# Fitting an antibody to a bacterial acyl-CoA thioesterase

The surface this antibody Fv covers on a bacterial acyl-CoA thioesterase is a patch of strands and adjoining loops, where hydrophobic side chains lie among polar and charged ones. Every structure and binding effect described here is a computed prediction, not a measurement.

Target sequence: MMDNNSNSYVTIELPVQWGDMDAAQHVNNTVYLRWIESARIQMFRKMQEGKLEFGKIIPILAWQDCKYIFPVTFPDQVIITVDVIELLEDRILCEGKIHSKKHERIVAISKTLLVAFDREESKKQQLPQKWTKSLTDFYGSSILK

Starting antibody: VH: QVQLQQPGTDLVKPGASVKLSCKASGYLVHIYAVHWVKQRPGQGLEWIGNIWLISGDTNQNEKFKNKATLTVDKSSSTAYMHLSSLTSEDSAVYYCAIRAQEILYWGQGTTLTVSS VL: DIVMTQSQKFMSTSVGDRVSVTCKASQNVGNFLAWYQQKPGQSPKALIYSATKRHSGVPDRFTGSGSGTDFTLTISDVQSEDLTEYFCEQYDSLPLTFGGGTKLEIK

Folding the sequences together gives this model.
Amino acid sequence: MMDNNSNSYVTIELPVQWGDMDAAQHVNNTVYLRWIESARIQMFRKMQEGKLEFGKIIPILAWQDCKYIFPVTFPDQVIITVDVIELLEDRILCEGKIHSKKHERIVAISKTLLVAFDREESKKQQLPQKWTKSLTDFYGSSILK
Amino acid sequence: QVQLQQPGTDLVKPGASVKLSCKASGYLVHIYAVHWVKQRPGQGLEWIGNIWLISGDTNQNEKFKNKATLTVDKSSSTAYMHLSSLTSEDSAVYYCAIRAQEILYWGQGTTLTVSS
Amino acid sequence: DIVMTQSQKFMSTSVGDRVSVTCKASQNVGNFLAWYQQKPGQSPKALIYSATKRHSGVPDRFTGSGSGTDFTLTISDVQSEDLTEYFCEQYDSLPLTFGGGTKLEIK
């Protein structure tokens, strides 16, 4: 029996816009990545206790993938979840999932690797303790490898 | 797996109202809609409507717009259906259900009896 | 509303037989069609989704076929526990609509 509080770290809901569709009459693949980005920004806001402004350590996107499972069309609304699936001292691997409300199914899964970068010293760096604390408080200390 | 919990029975008088509950649990349950379905004895299944647990947004069968009102308590992932002005036509089993990855998972149903 | 019709309300069969339950939609629902089994006093249980896909744990004697408007649930090698009621459902559009049901009875 699962706990009623088995929530993702971040969940957002966004409307699908008519203009998100391309000539093939489906939402363009690049829009899916924009939806994932919107949820990822809320992840950083949560890690920073509501503040989005970054200090000298910023997250740099090292790579991202997206598996497109089912086409989305207007009108619809999408629910996007983001969770951390691997946490290291200097990087976060997160997984985003997009769910269509109209079709009641997952339509895409995306993985994103974020690396801590010191923009003042121009080099890779350890993740801020504020970020890792927020993640370990949510997932438990074992998430950190 | 998604799980749904409903009370088993309720007996009410004509003209009264009743509020039926459906507690949902499971992985990412908050992103799903709870569907409500009516089944009269020896009859088929009728979709009443649904409600999204994350937002409280509803879609409702026009046939039931003046009979049923759907609400949600987001913190407990519990959906409610309020049935008003009860008559014998409202005596039925009422199921809640969640569709996850195209599969509809059903609660055990609440048997409502409207009798004078 | 999309009307789902199961033209036979009752079908007689014997253990070991092959039986087919039909379901017709009043308009094209693509593959958004599910089949349910319902035993007396129990909630419906999913057998088939997406017209042809078996839900996990469903015996392979249950096969769904068809698309668009004409759908069939086939039970090969009927078992005594299969002598119960079967419903189709379209979930292509709201309102969700269900067939009237077909009850399999012993011949």

Numbering is sequential along each chain. Each mutant is built from and compared with the template, meaning the best design so far, which at first is the starting antibody.

## The patch around target I79 and E104

What happens with heavy-chain H35→L + W52→D + I54→K? The mutant comes out far behind in the prediction. In the template, H35 hydrogen-bonds to target E104, W52 rests against target I79, K101 and E104, and I54 also covers I79. The mutant cannot be placed reliably, perhaps because charged side chains are poor partners for an isoleucine.

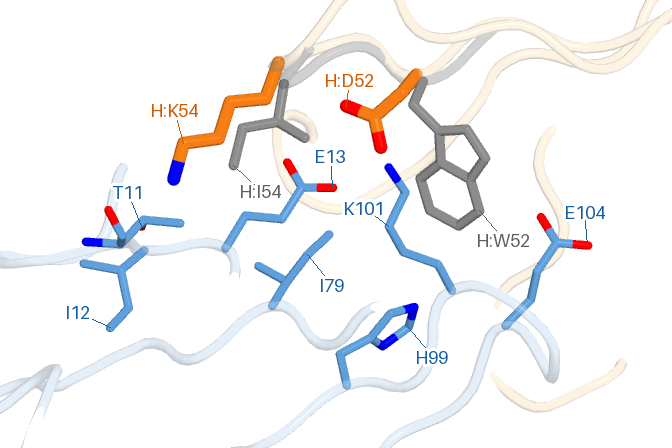
Heavy-chain W52→D + I54→K are overlaid on the template's pose near target I79, K101 and E104, with old side chains gray, new ones orange and target residues blue. Only one of the repeated predictions is pictured each time, with dashes for its possible hydrogen bonds; the text goes by what most predictions agree on, which may be fewer bonds.

How does heavy-chain L28→Q + Q101→D + E102→D fare? It outperforms in silico and becomes the template. Where L28 only grazes target S8, Q28 hydrogen-bonds to it and pairs backbones with target S6. D101 keeps the bond to the backbone of target I106, stops packing there, and gains a backbone-to-backbone bond with target E104 and contact with target R105. D102 preserves the salt bridge to R105. The extra hydrogen bonds plausibly help, though no swap is tested alone.

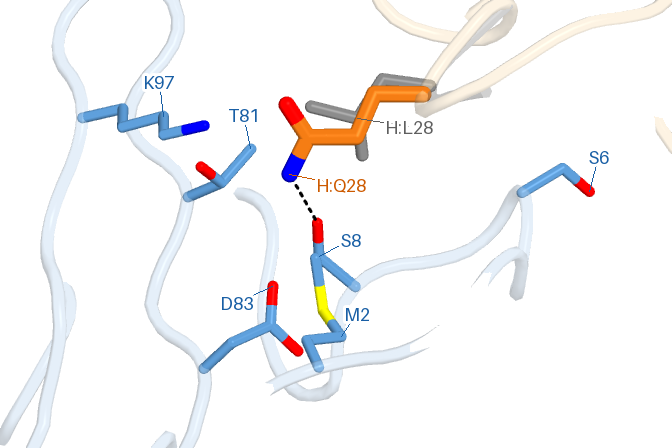
Heavy-chain L28→Q is shown with target S6, S8 and K97.

## Around target H99, K101 and R105

What would you expect from heavy-chain S55→Y + D57→T + D102→E? These swaps are expected to reduce affinity sharply. Y55 gains packing against target E13, and E102 still pairs with target R105. But T57 gives up the salt bridge to target K101, and heavy-chain I54 slips off target I79, losses that may outweigh the gain.

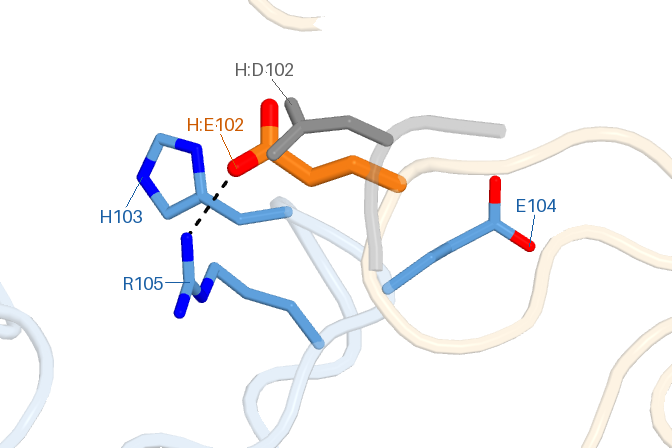
Heavy-chain D102→E appears beside target H103, E104 and R105.

And heavy-chain Y32→L + D57→W + R99→Y? This mutant underperforms badly in silico, with no dependable bound structure. It removes the ring lying against target H99, the acid paired with target K101 and the arginine beside target E104. Lost charge complementarity is one likely cause.

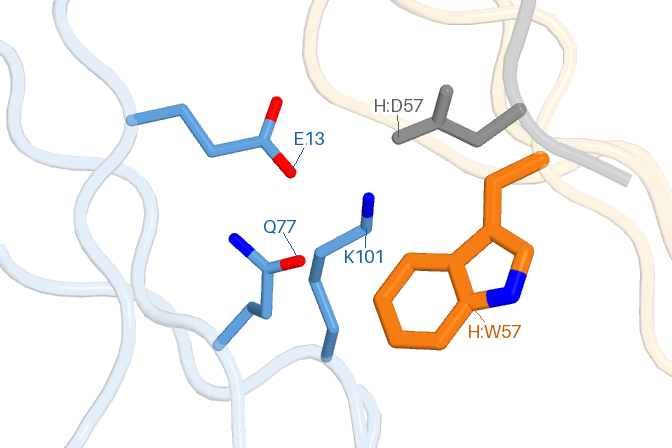
Heavy-chain D57→W is drawn with target E13, Q77 and K101.

Where does heavy-chain S55→L + D57→F + R99→A land? It falls far behind in the prediction, and its placement is uncertain. S55 only brushes target E13 and K101, but D57 and R99 each face an opposite charge. Three nonpolar replacements probably offer this charged surface little.

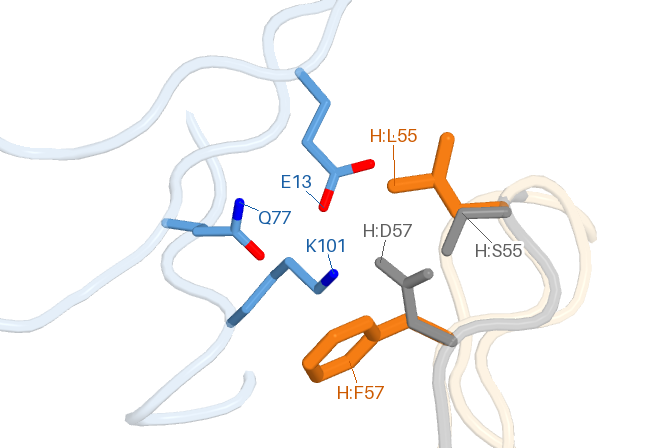
Heavy-chain D57→F + S55→L are overlaid on the template's pose near target E13, Q77 and K101.

## The first and third heavy-chain loops

What follows from heavy-chain H30→N + R99→W + D101→S? Affinity is expected to drop. N30 keeps contact with target N7 but loses the packing and hydrogen bond at target T11. W99 hardly reaches target E104, and S101 holds none of the aspartate's contacts with target E104, R105 and I106. Both loops seem to loosen their grip.

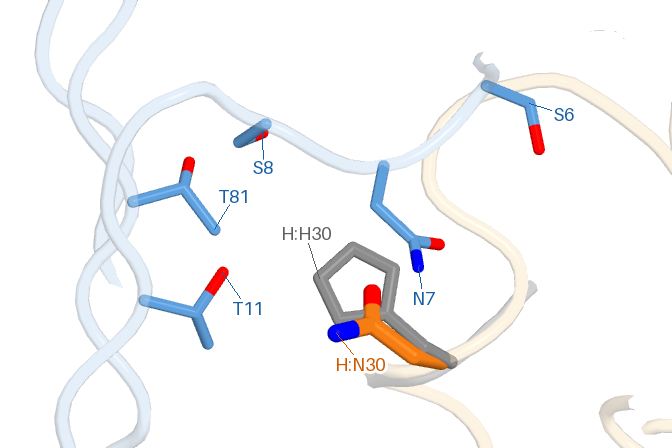
Heavy-chain H30→N is shown among target N7, S8 and T11.

How about heavy-chain I31→W + S55→E + D101→R? The prediction puts it far behind, without a trustworthy pose. Tryptophan may crowd the spot where I31 meets target I79 and H99. The other swaps risk repulsion, putting an acid near target E13 and a base near target R105.

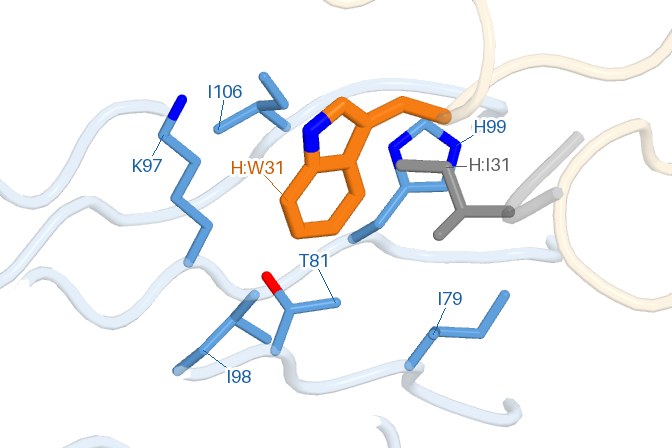
Heavy-chain I31→W appears with target I79, T81 and H99.

What does heavy-chain Y32→F + A33→I + D102→G do? It underperforms by a wide margin in silico, and no clear binding arrangement emerges. Glycine cannot replace the salt bridge to target R105. Phenylalanine drops the hydroxyl from the ring beside target H99, and isoleucine may be too bulky where A33 skims target E104.

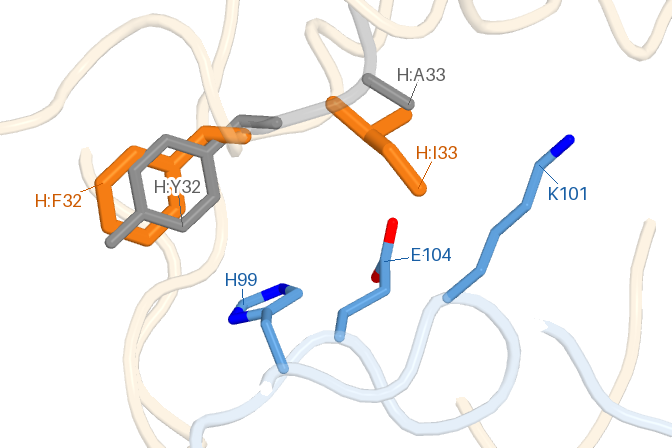
Heavy-chain A33→I + Y32→F are drawn near target H99, K101 and E104.

## The target's N-terminal stretch and nearby strands

Where would you place heavy-chain H30→Y + D57→Q + A100→V? It comes out ahead in the prediction, and all three swaps enter the template. Y30 keeps the histidine's contacts with target N7 and T11 and adds a hydrogen bond to the backbone of target S8. Q57 trades the salt bridge to target K101 for a hydrogen bond, which may pay by removing a negative charge near target E13. V100, like alanine, scarcely meets target E104. The gain comes despite heavy-chain Q28 losing its bond to target S6 and heavy-chain I54 its packing against target I79.

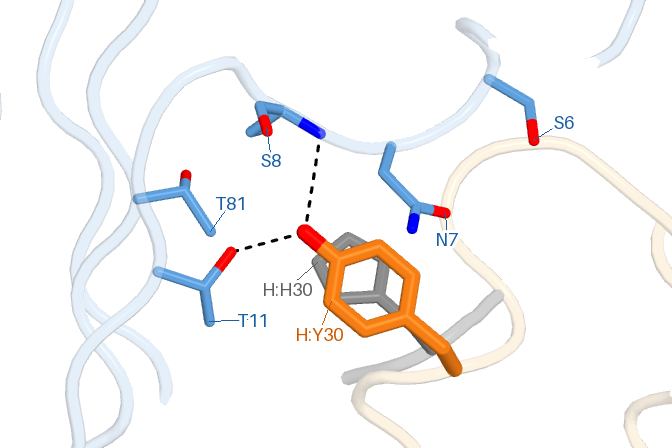
Heavy-chain H30→Y is shown with target N7, S8 and T11.

What of heavy-chain Y27→W + R99→N + D101→G? A large loss of affinity is predicted, and the mutant finds no reliable position. Y27 has no stable target contact to lose. R99, however, forms a salt bridge with target E104 in this template, and D101 grips target E104 through I106, making those two swaps the likelier causes.

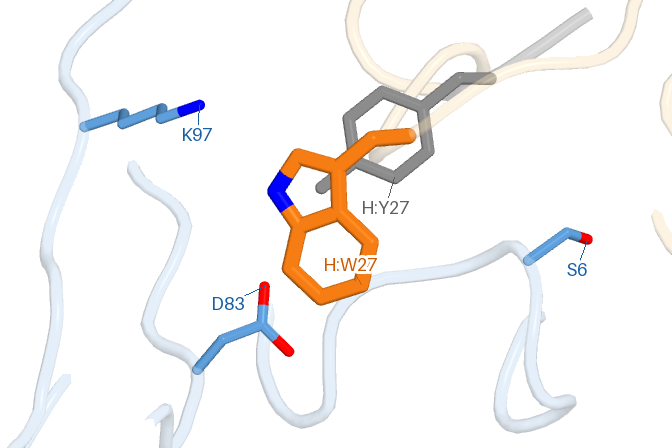
Heavy-chain Y27→W appears with target S6, D83 and K97.

How does heavy-chain I31→F + S55→R + D102→F compare? It underperforms heavily in silico, despite several new contacts. F31 spreads over target T11, I79 and T81, R55 and heavy-chain Q57 both engage target E13, and F102 lies against target F70 and R105. Yet the R105 salt bridge is gone, position 31 leaves target H99, heavy-chain Y30 stops packing against T11, and heavy-chain D101 loses its bond to target I106. Which contacts form seems to matter more than how many.

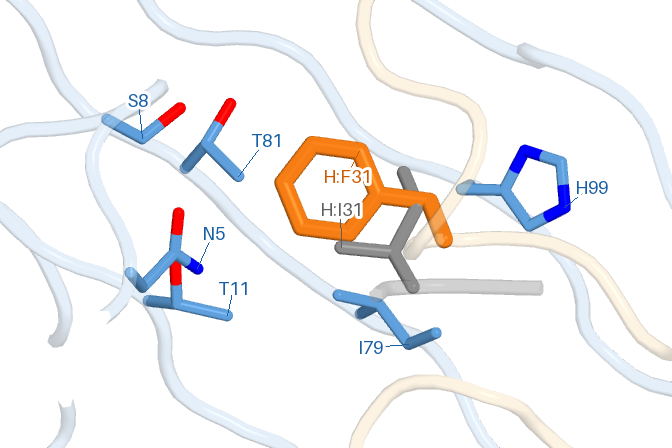
Heavy-chain I31→F is drawn among target T11, I79, T81 and H99.

What if heavy-chain I54→S + V100→E joins light-chain F32→S? The combination is expected to reduce affinity greatly. The small serines give up the packing of I54 against target T11 and of F32 against target F70, and heavy-chain Y30 loses its hydrogen bond to T11. E100 has little contact with target E104, though their like charges may add a penalty.

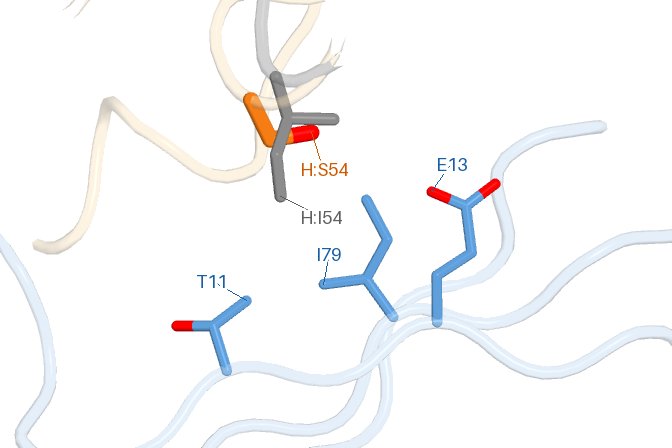
Heavy-chain I54→S is shown near target T11, E13 and I79.

Which way does heavy-chain Q28→R + Y30→H + V100→M go? It comes out behind in the prediction. R28 regains the backbone bond to target S6 but brings its positive charge against target K97, and neither R28 nor H30 bonds to target S8. These costs may exceed the value of heavy-chain I54 returning to target I79. M100 remains marginal to the interface.

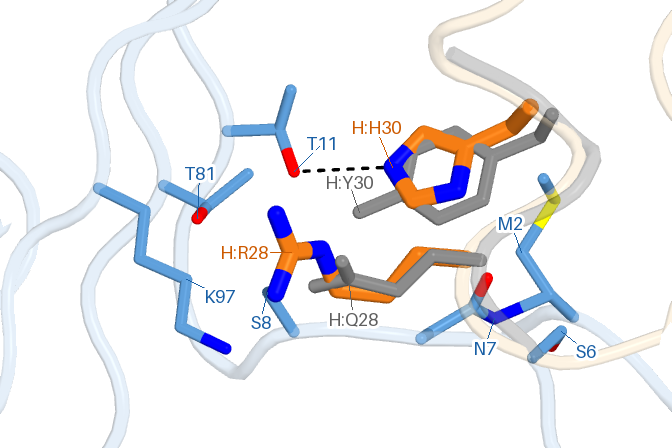
Heavy-chain Y30→H + Q28→R appear with target S6, S8, T11 and K97.

## Heavy-chain neighbors of target H99 and E104

What comes of heavy-chain H35→Y + W52→Q + D102→E? In silico it underperforms severely, leaving no credible pose to inspect. Tyrosine may not fit where H35 bonds to target E104, and glutamine lacks the broad ring that covers target I79, K101 and E104. Glutamate at heavy-chain 102 pairs with target R105 in earlier designs, so it is a less obvious suspect.

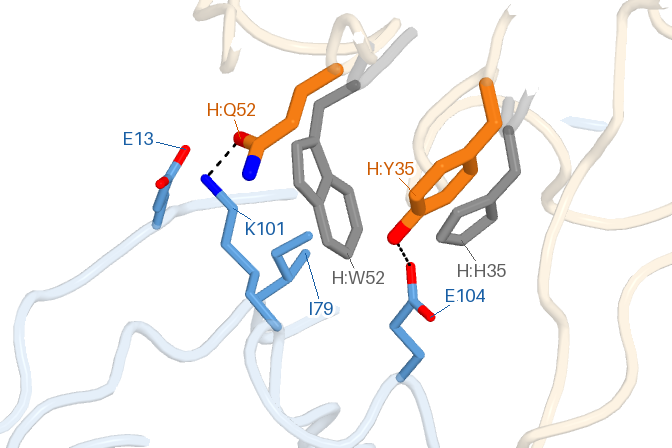
Heavy-chain W52→Q + H35→Y are drawn with target I79, K101 and E104.

And how does heavy-chain I31→L + V100→R + I103→N turn out? It is expected to enhance affinity and becomes the template. L31 stays against target H99 while shifting from target I79 to T81. R100 only skims target E104, although their opposite charges may attract, and neither residue at heavy-chain 103 makes a lasting target contact. The contacts alone do not clearly explain the gain.

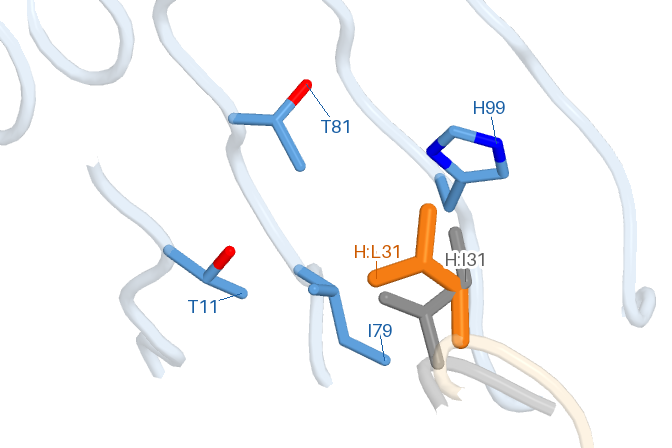
Heavy-chain I31→L is shown among target I79, T81 and H99.

## The whole interface

This last template is the best design overall, far ahead of the starting antibody in the prediction. It carries heavy-chain L28→Q + H30→Y + I31→L + D57→Q + A100→R + Q101→D + E102→D + I103→N.

Final antibody: VH: QVQLQQPGTDLVKPGASVKLSCKASGYQVYLYAVHWVKQRPGQGLEWIGNIWLISGQTNQNEKFKNKATLTVDKSSSTAYMHLSSLTSEDSAVYYCAIRRDDNLYWGQGTTLTVSS VL: DIVMTQSQKFMSTSVGDRVSVTCKASQNVGNFLAWYQQKPGQSPKALIYSATKRHSGVPDRFTGSGSGTDFTLTISDVQSEDLTEYFCEQYDSLPLTFGGGTKLEIK

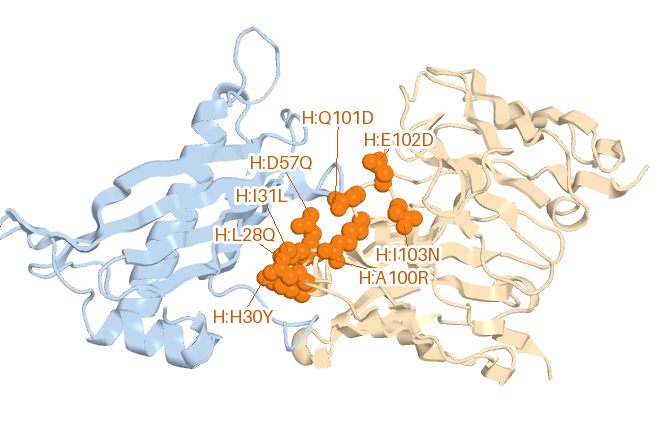
The final complex has the target in pale blue, the antibody in pale orange and the side chains that differ from the start as orange spheres.

So what does this target want? Because the swaps come in groups, each preference is an inference. Along target N7, S8 and T11, the predictions favor side chains that hydrogen-bond, as heavy-chain Q28 and Y30 do. Over target I79, T81 and H99, they favor medium aliphatic side chains at heavy-chain 31 and 54, with the rings of heavy-chain Y32 and W52. Light-chain F32 supplies another ring against target F70.

The charged residues appear to need matched heavy-chain partners: neutral, polar Q57 for target K101, H35 and R99 for target E104, and the short acids D101 and D102 for target R105 and the adjoining backbone. The predictions disfavor mutants that strip away these partners, put large rings at heavy-chain 31, replace the packing residues at heavy-chain 52 and 54 with polar ones, or bring like charges near target E13, K97, E104 or R105.